# Shaping a minibinder against a Halorhodospira nuclease domain-containing protein

A tryptophan, flanked along its helix by arginines and a lysine, marked this site on a nuclease domain-containing protein from Halorhodospira. Every structure and binding effect described here was predicted by computation, and none was measured.

Target sequence: MGLKRRPIRNRRLLDSARGRPCELRVPGVCQGGTETTVAAHSNWSEDGKAAGQKADDIFHARACAACHRWLDEGSAPDAEKRELFHRGLKRTWRRLIDEGVIQLEGVWS

Starting minibinder, 91 residues: QKSWTKEQFRKMLKSPKGFINFMIFLLNGGELPPDLFDSFDDDDDDDDDDDGGITFRTADGTATKITWDEFIKKLVKASNNGSFSFSLRIQ

In the starting model, the binder's second helix lay across that tryptophan, the target's Trp93. An acidic binder loop faced target arginines, and two binder strands paired with the target's C-terminal stretch, from Val101 to Val107.

## Trial 1: Asp44Ser and Ile90Arg

Together, Asp44Ser and Ile90Arg ranked worse than the starting design. The binder's Ile90 had nestled among the target's Ile8, Leu13 and Ile58, whereas arginine kept only Ile8. A charge probably suited this greasy patch poorly, although Ser44 also lost the aspartate's faint contact with the target's Arg87 and Lys90.

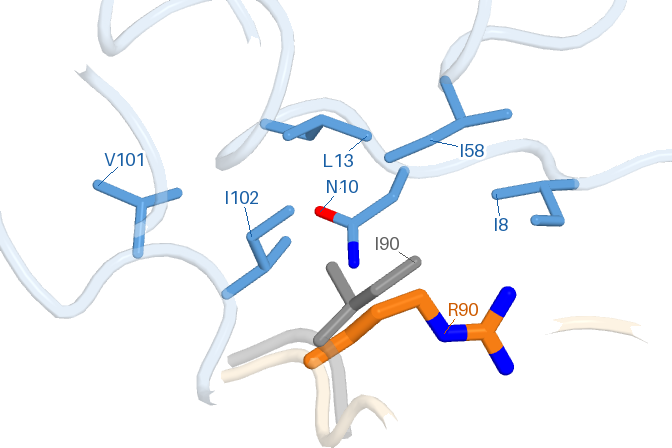
Ile90Arg beside the target's Ile8, Leu13 and Ile58, with the old side chain gray, the new one orange and target residues blue. The close-ups each come from a single predicted structure, whose polar contacts are dashed; the text goes by what most predictions agree on, which may be fewer bonds.

## Trial 2: Leu13Arg, Ile20Asp, Asn21Tyr and Asp44Asn

With Leu13Arg, Ile20Asp, Asn21Tyr and Asp44Asn, the modelled interaction became much weaker, and the binder could not be placed reliably. Its Ile20 had rested against the target's His86, Leu89 and Trp93, while the other positions made little or no contact. Burying an aspartate there was the likeliest problem, though it was not tested alone.

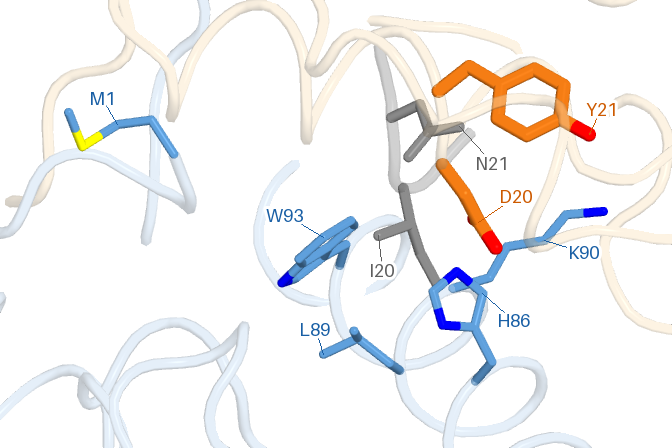
Ile20Asp and Asn21Tyr, with the target's His86, Leu89 and Trp93.

## Trial 3: Met23His and Lys65Leu

The pair Met23His and Lys65Leu was computed to be strongly unfavorable, leaving no trustworthy complex. The binder's Met23 had covered the target's Trp93 and Ile97, a surface that a stiffer, more polar histidine might fit badly. Leucine at 65 also removed a positive charge near the target's Asp98.

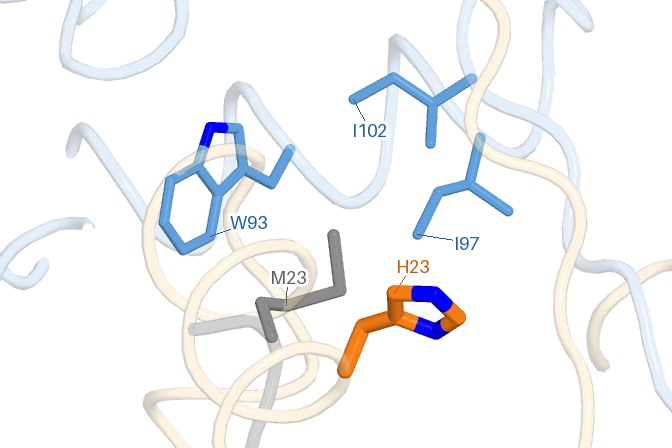
Met23His laid onto the earlier pose, near the target's Trp93, Ile97 and Ile102.

## Trial 4: Ile20Ser

On its own, Ile20Ser was predicted to weaken binding greatly. Serine only grazed the target's His86 and Leu89 and no longer reached Trp93. This single change suggested that the position needed hydrophobic bulk, consistent with the earlier aspartate variant.

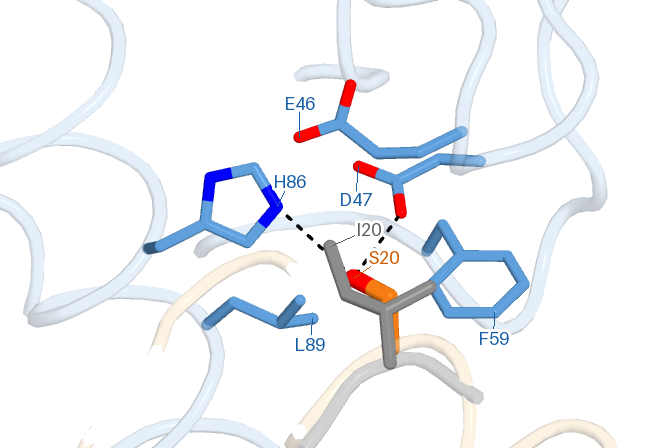
Ile20Ser with the old binder laid onto the new pose, near the target's Phe59, His86 and Leu89.

## Trial 5: Lys65Tyr

Lys65Tyr ranked about level with the starting design, which remained the running best. Lysine, on the binder's second strand, had only brushed the target's Asp98, and tyrosine found no lasting partner. There was apparently little to lose.

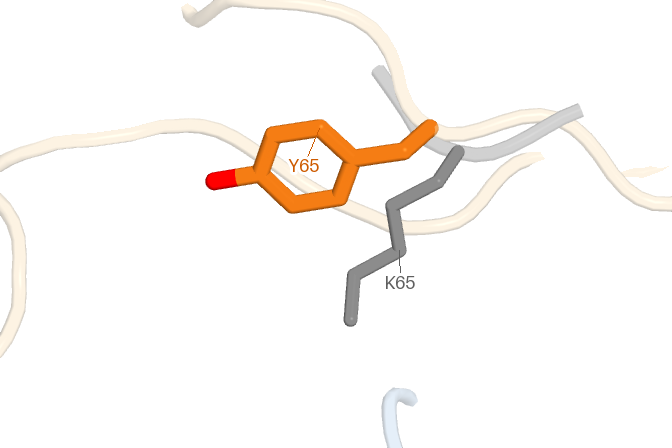
Lys65Tyr with the old binder laid onto the new pose and no target residue close enough to draw.

## Trial 6: Leu13Phe, Met23Phe, Phe71Ser and Gln91Ile

Combining Leu13Phe, Met23Phe, Phe71Ser and Gln91Ile ranked far worse and left the binding mode uncertain. Serine removed the ring that had met the target's Leu104, and isoleucine could not reproduce the glutamine's hydrogen bond to the target's Gln103. Phenylalanine at 23 may also have crowded the target's Trp93, but these effects could not be separated.

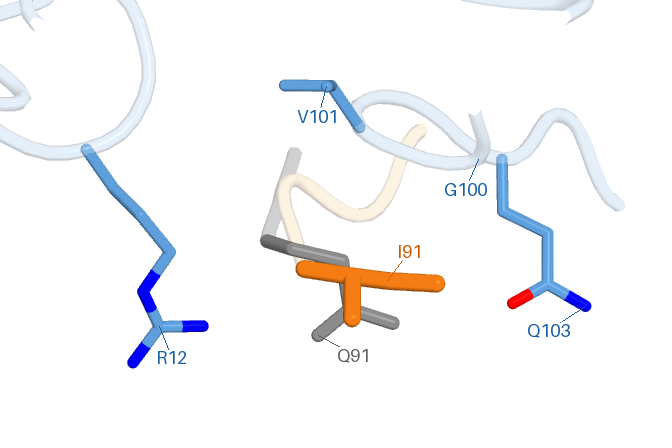
Gln91Ile beside the target's Arg12, Val101 and Gln103.

## Trial 7: Lys65Arg

Lys65Arg made the modelled interaction stronger and was carried into the running best. Where lysine had scarcely reached the target's Asp98, arginine formed a salt bridge with it and a hydrogen bond to its backbone. The longer reach and multiple donors of arginine plausibly supplied what neither lysine nor tyrosine had.

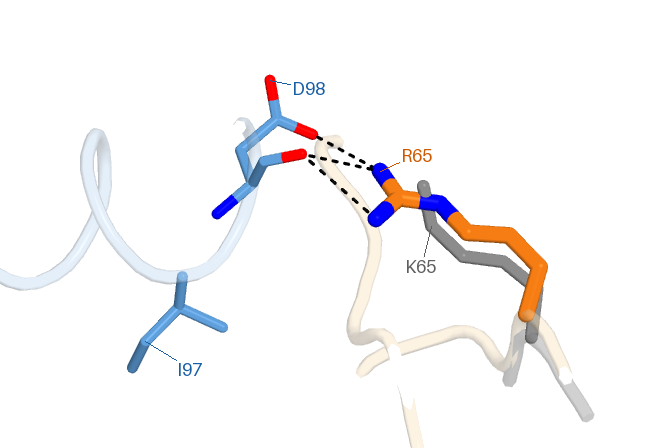
Lys65Arg with the target's Ile97 and Asp98.

## Trial 8: Phe19Arg and Leu27Val

Phe19Arg with Leu27Val was predicted to weaken binding severely, and no dependable arrangement emerged. The binder's Phe19 had lain against the target's Lys90, Trp93 and Arg94, so arginine would bring positive charge into already positive surroundings. The shorter valine might also have fallen short of the target's Leu3 and Ile58, which Leu27 had touched.

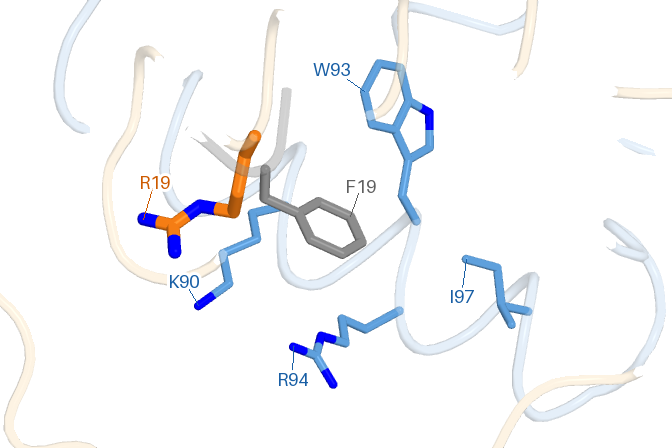
Phe19Arg laid onto the earlier pose, among the target's Lys90, Trp93, Arg94 and Ile97.

## Trial 9: Asn28Asp, Asp46Glu, Gly53His and Leu88Met

The set Asn28Asp, Asp46Glu, Gly53His and Leu88Met was computed to be highly unfavorable, without a credible placement. The original residues had hydrogen-bonded to the target's Lys4 backbone, paired with its Arg91, hydrogen-bonded to its Asp98, and leaned on its Ile102 and Leu104, respectively. Losing the amide donor at 28 or crowding the glycine position could each have mattered.

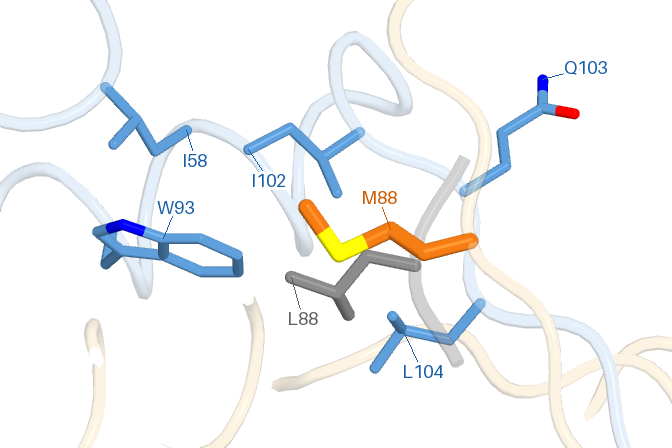
Leu88Met near the target's Trp93, Ile102 and Leu104.

## Trial 10: Asp44Pro and Ser85Lys

Asp44Pro and Ser85Lys ranked better, and both joined Arg65 in the running best. Proline, like aspartate, only skimmed the target's Arg87, and Lys85 lost the serine's backbone pairing with the target's Val107. Elsewhere, the binder's Met23 gained contact with the target's Ile102. Proline may have stiffened the acidic loop, but the contacts did not clearly explain the gain.

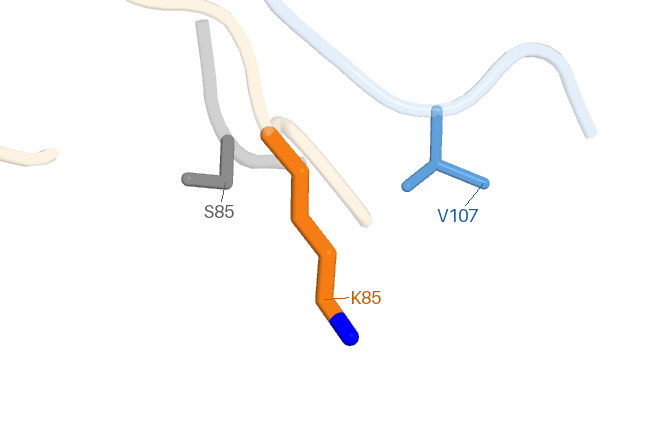
Ser85Lys next to the target's Val107.

## Trial 11: Ala59Thr and Leu88Val

Ala59Thr plus Leu88Val left the modelled interaction essentially unchanged, and neither was kept. Threonine reached the target's Val107, while valine loosened the leucine's hold on the target's Ile102 and Leu104. The effects may have cancelled, or both may have been small.

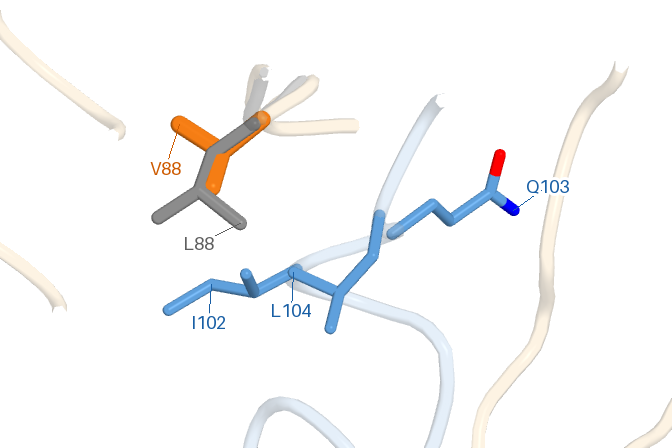
Leu88Val facing the target's Ile102, Gln103 and Leu104.

## Trial 12: Lys14Arg, Arg65Ala, Phe86Leu and Arg89Ala

Lys14Arg, Arg65Ala, Phe86Leu and Arg89Ala together ranked far worse. The alanines erased salt bridges to the target's Asp98 and Glu105, although Ala89 retained backbone pairing with its Gln103. Leu86 lost the phenylalanine's contact with the target's Trp108, and position 14 stayed peripheral. The losses probably added up.

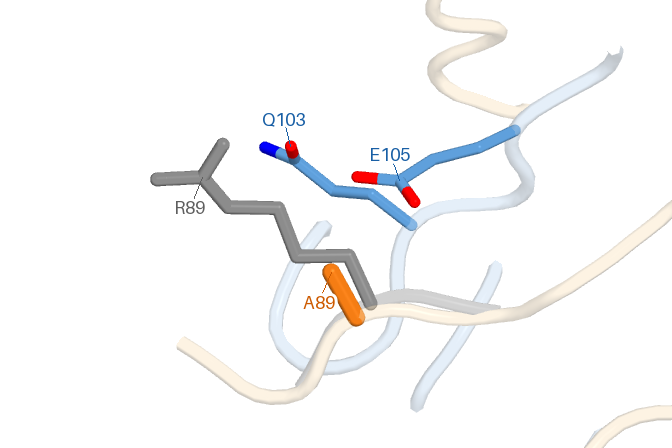
Arg89Ala opposite the target's Gln103 and Glu105.

## Trial 13: Phe25Ile and Thr55Asn

Phe25Ile and Thr55Asn were computed to be roughly neutral and were not retained. Asparagine traded the threonine's contact with the target's Gln103 for hydrogen bonds to the backbone of its Ile97 and Asp98, keeping the strand pairing with its Leu104. Ile25 merely grazed the target's Met1. Extra hydrogen bonds brought no evident net gain.

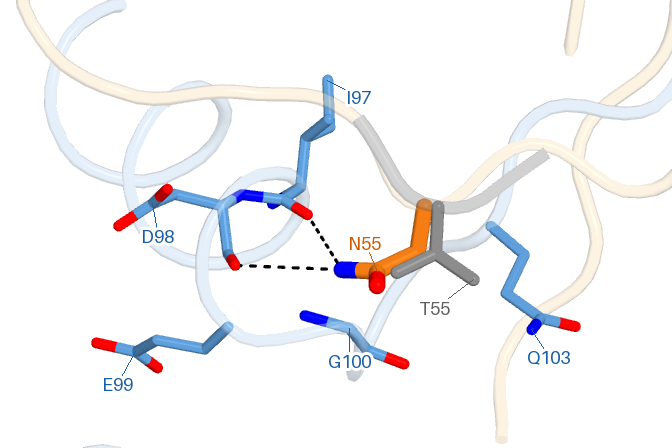
Thr55Asn with the target's Ile97, Asp98, Gly100 and Gln103.

## Trial 14: Asp49Asn, Thr64Ile, Glu70Gln and Phe86Tyr

Asp49Asn, Thr64Ile, Glu70Gln and Phe86Tyr were predicted to strengthen binding, and all four entered the running best. Ile64 and Gln70 both settled against the target's Trp108, which their predecessors had not steadily touched. Tyr86 exchanged contact with that ring for a hydrogen bond to the target's Val107 backbone. Better enclosure of the target's tail seemingly outweighed the salt bridge to its Lys90 that Asn49 gave up, though no single mutation could be credited.

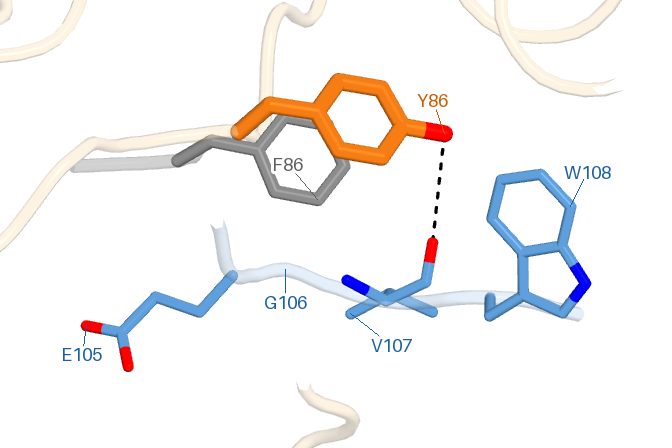
Phe86Tyr beside the target's Gly106, Val107 and Trp108.

## Trial 15: Lys17Ile, Phe25His, Asp47Pro and Tyr86Arg

The modelled interaction grew far weaker with Lys17Ile, Phe25His, Asp47Pro and Tyr86Arg. The binder took up a different position, and all four sites lost their target partners: His86 for position 17, Met1 for 25, Arg25, Arg91 and Arg95 for 47, and Val107 for 86. Removing the salt bridges of the binder's Asp47 was one plausible cause, but the rearrangement obscured individual effects.

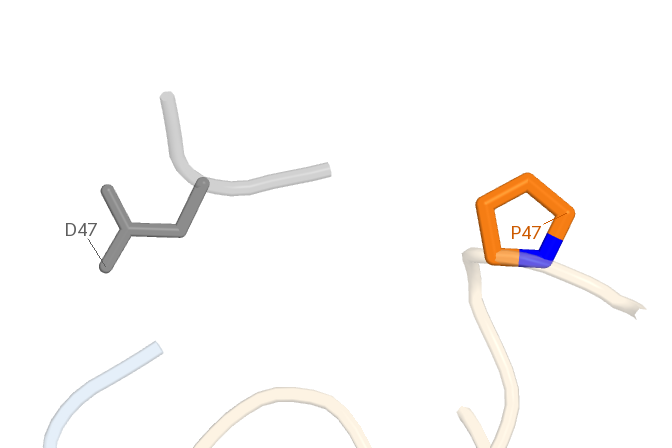
Asp47Pro with the old binder laid onto the new pose and no target residue within drawing range.

## Trial 16: Gly52Glu and Ala59Thr

Gly52Glu with Ala59Thr ranked about the same, so the running best stood. Glutamate, like glycine, stayed clear of the target. Threonine again met the target's Val107 and now paired with its Gly106 backbone, while the binder's Asp45 and Asp50 lost salt bridges to the target's Arg91 and Arg94, respectively.

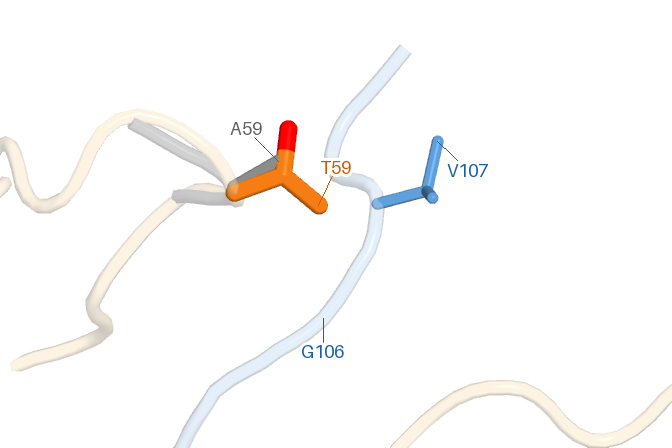
Ala59Thr alongside the target's Gly106 and Val107.

## The resulting design

The overall best came from trial 14 and carried Asp44Pro, Asp49Asn, Thr64Ile, Lys65Arg, Glu70Gln, Ser85Lys and Phe86Tyr. It ranked far better than the start, with a confidently predicted interface.

Final sequence: QKSWTKEQFRKMLKSPKGFINFMIFLLNGGELPPDLFDSFDDDPDDDDNDDGGITFRTADGTAIRITWDQFIKKLVKASNNGSFKYSLRIQ

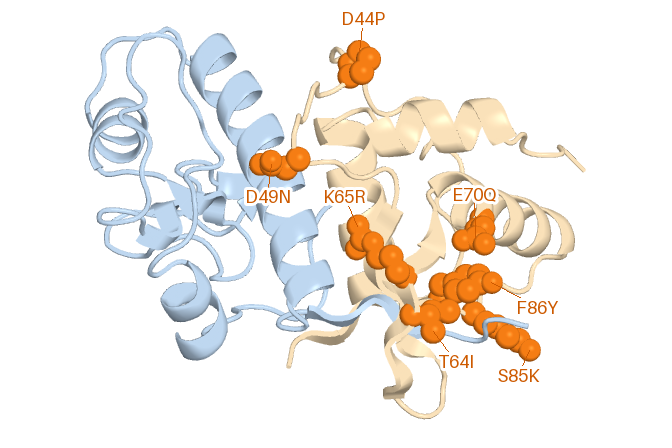
The whole final complex, with the target pale blue, the binder pale orange and side chains that differ from the start as orange spheres.

## What this target wants

The predictions favored hydrophobic side chains at binder positions 19, 20 and 23 over the target's Trp93, with the clearest evidence for Ile20. They also favored keeping binder Leu27 against the target's Leu3, and Ile90 against its Ile8, Leu13 and Ile58. Along the target's C-terminal strand, the preferred design paired backbones through binder positions 57, 87 and 89 and covered the target's Leu104 with Ile54, Phe56, Phe71 and Leu88. It surrounded the target's Trp108 with side chains including Ile64 and Gln70, with Tyr86 bonded nearby.

For charge, the models favored binder arginines at 65 and 89, opposite the target's Asp98 and Glu105, and aspartates at 45, 47 and 50 facing its basic helix. They argued against shrinking Ile20 to a small polar residue and, less directly, against putting charges into the hydrophobic contacts or stripping several salt bridges at once.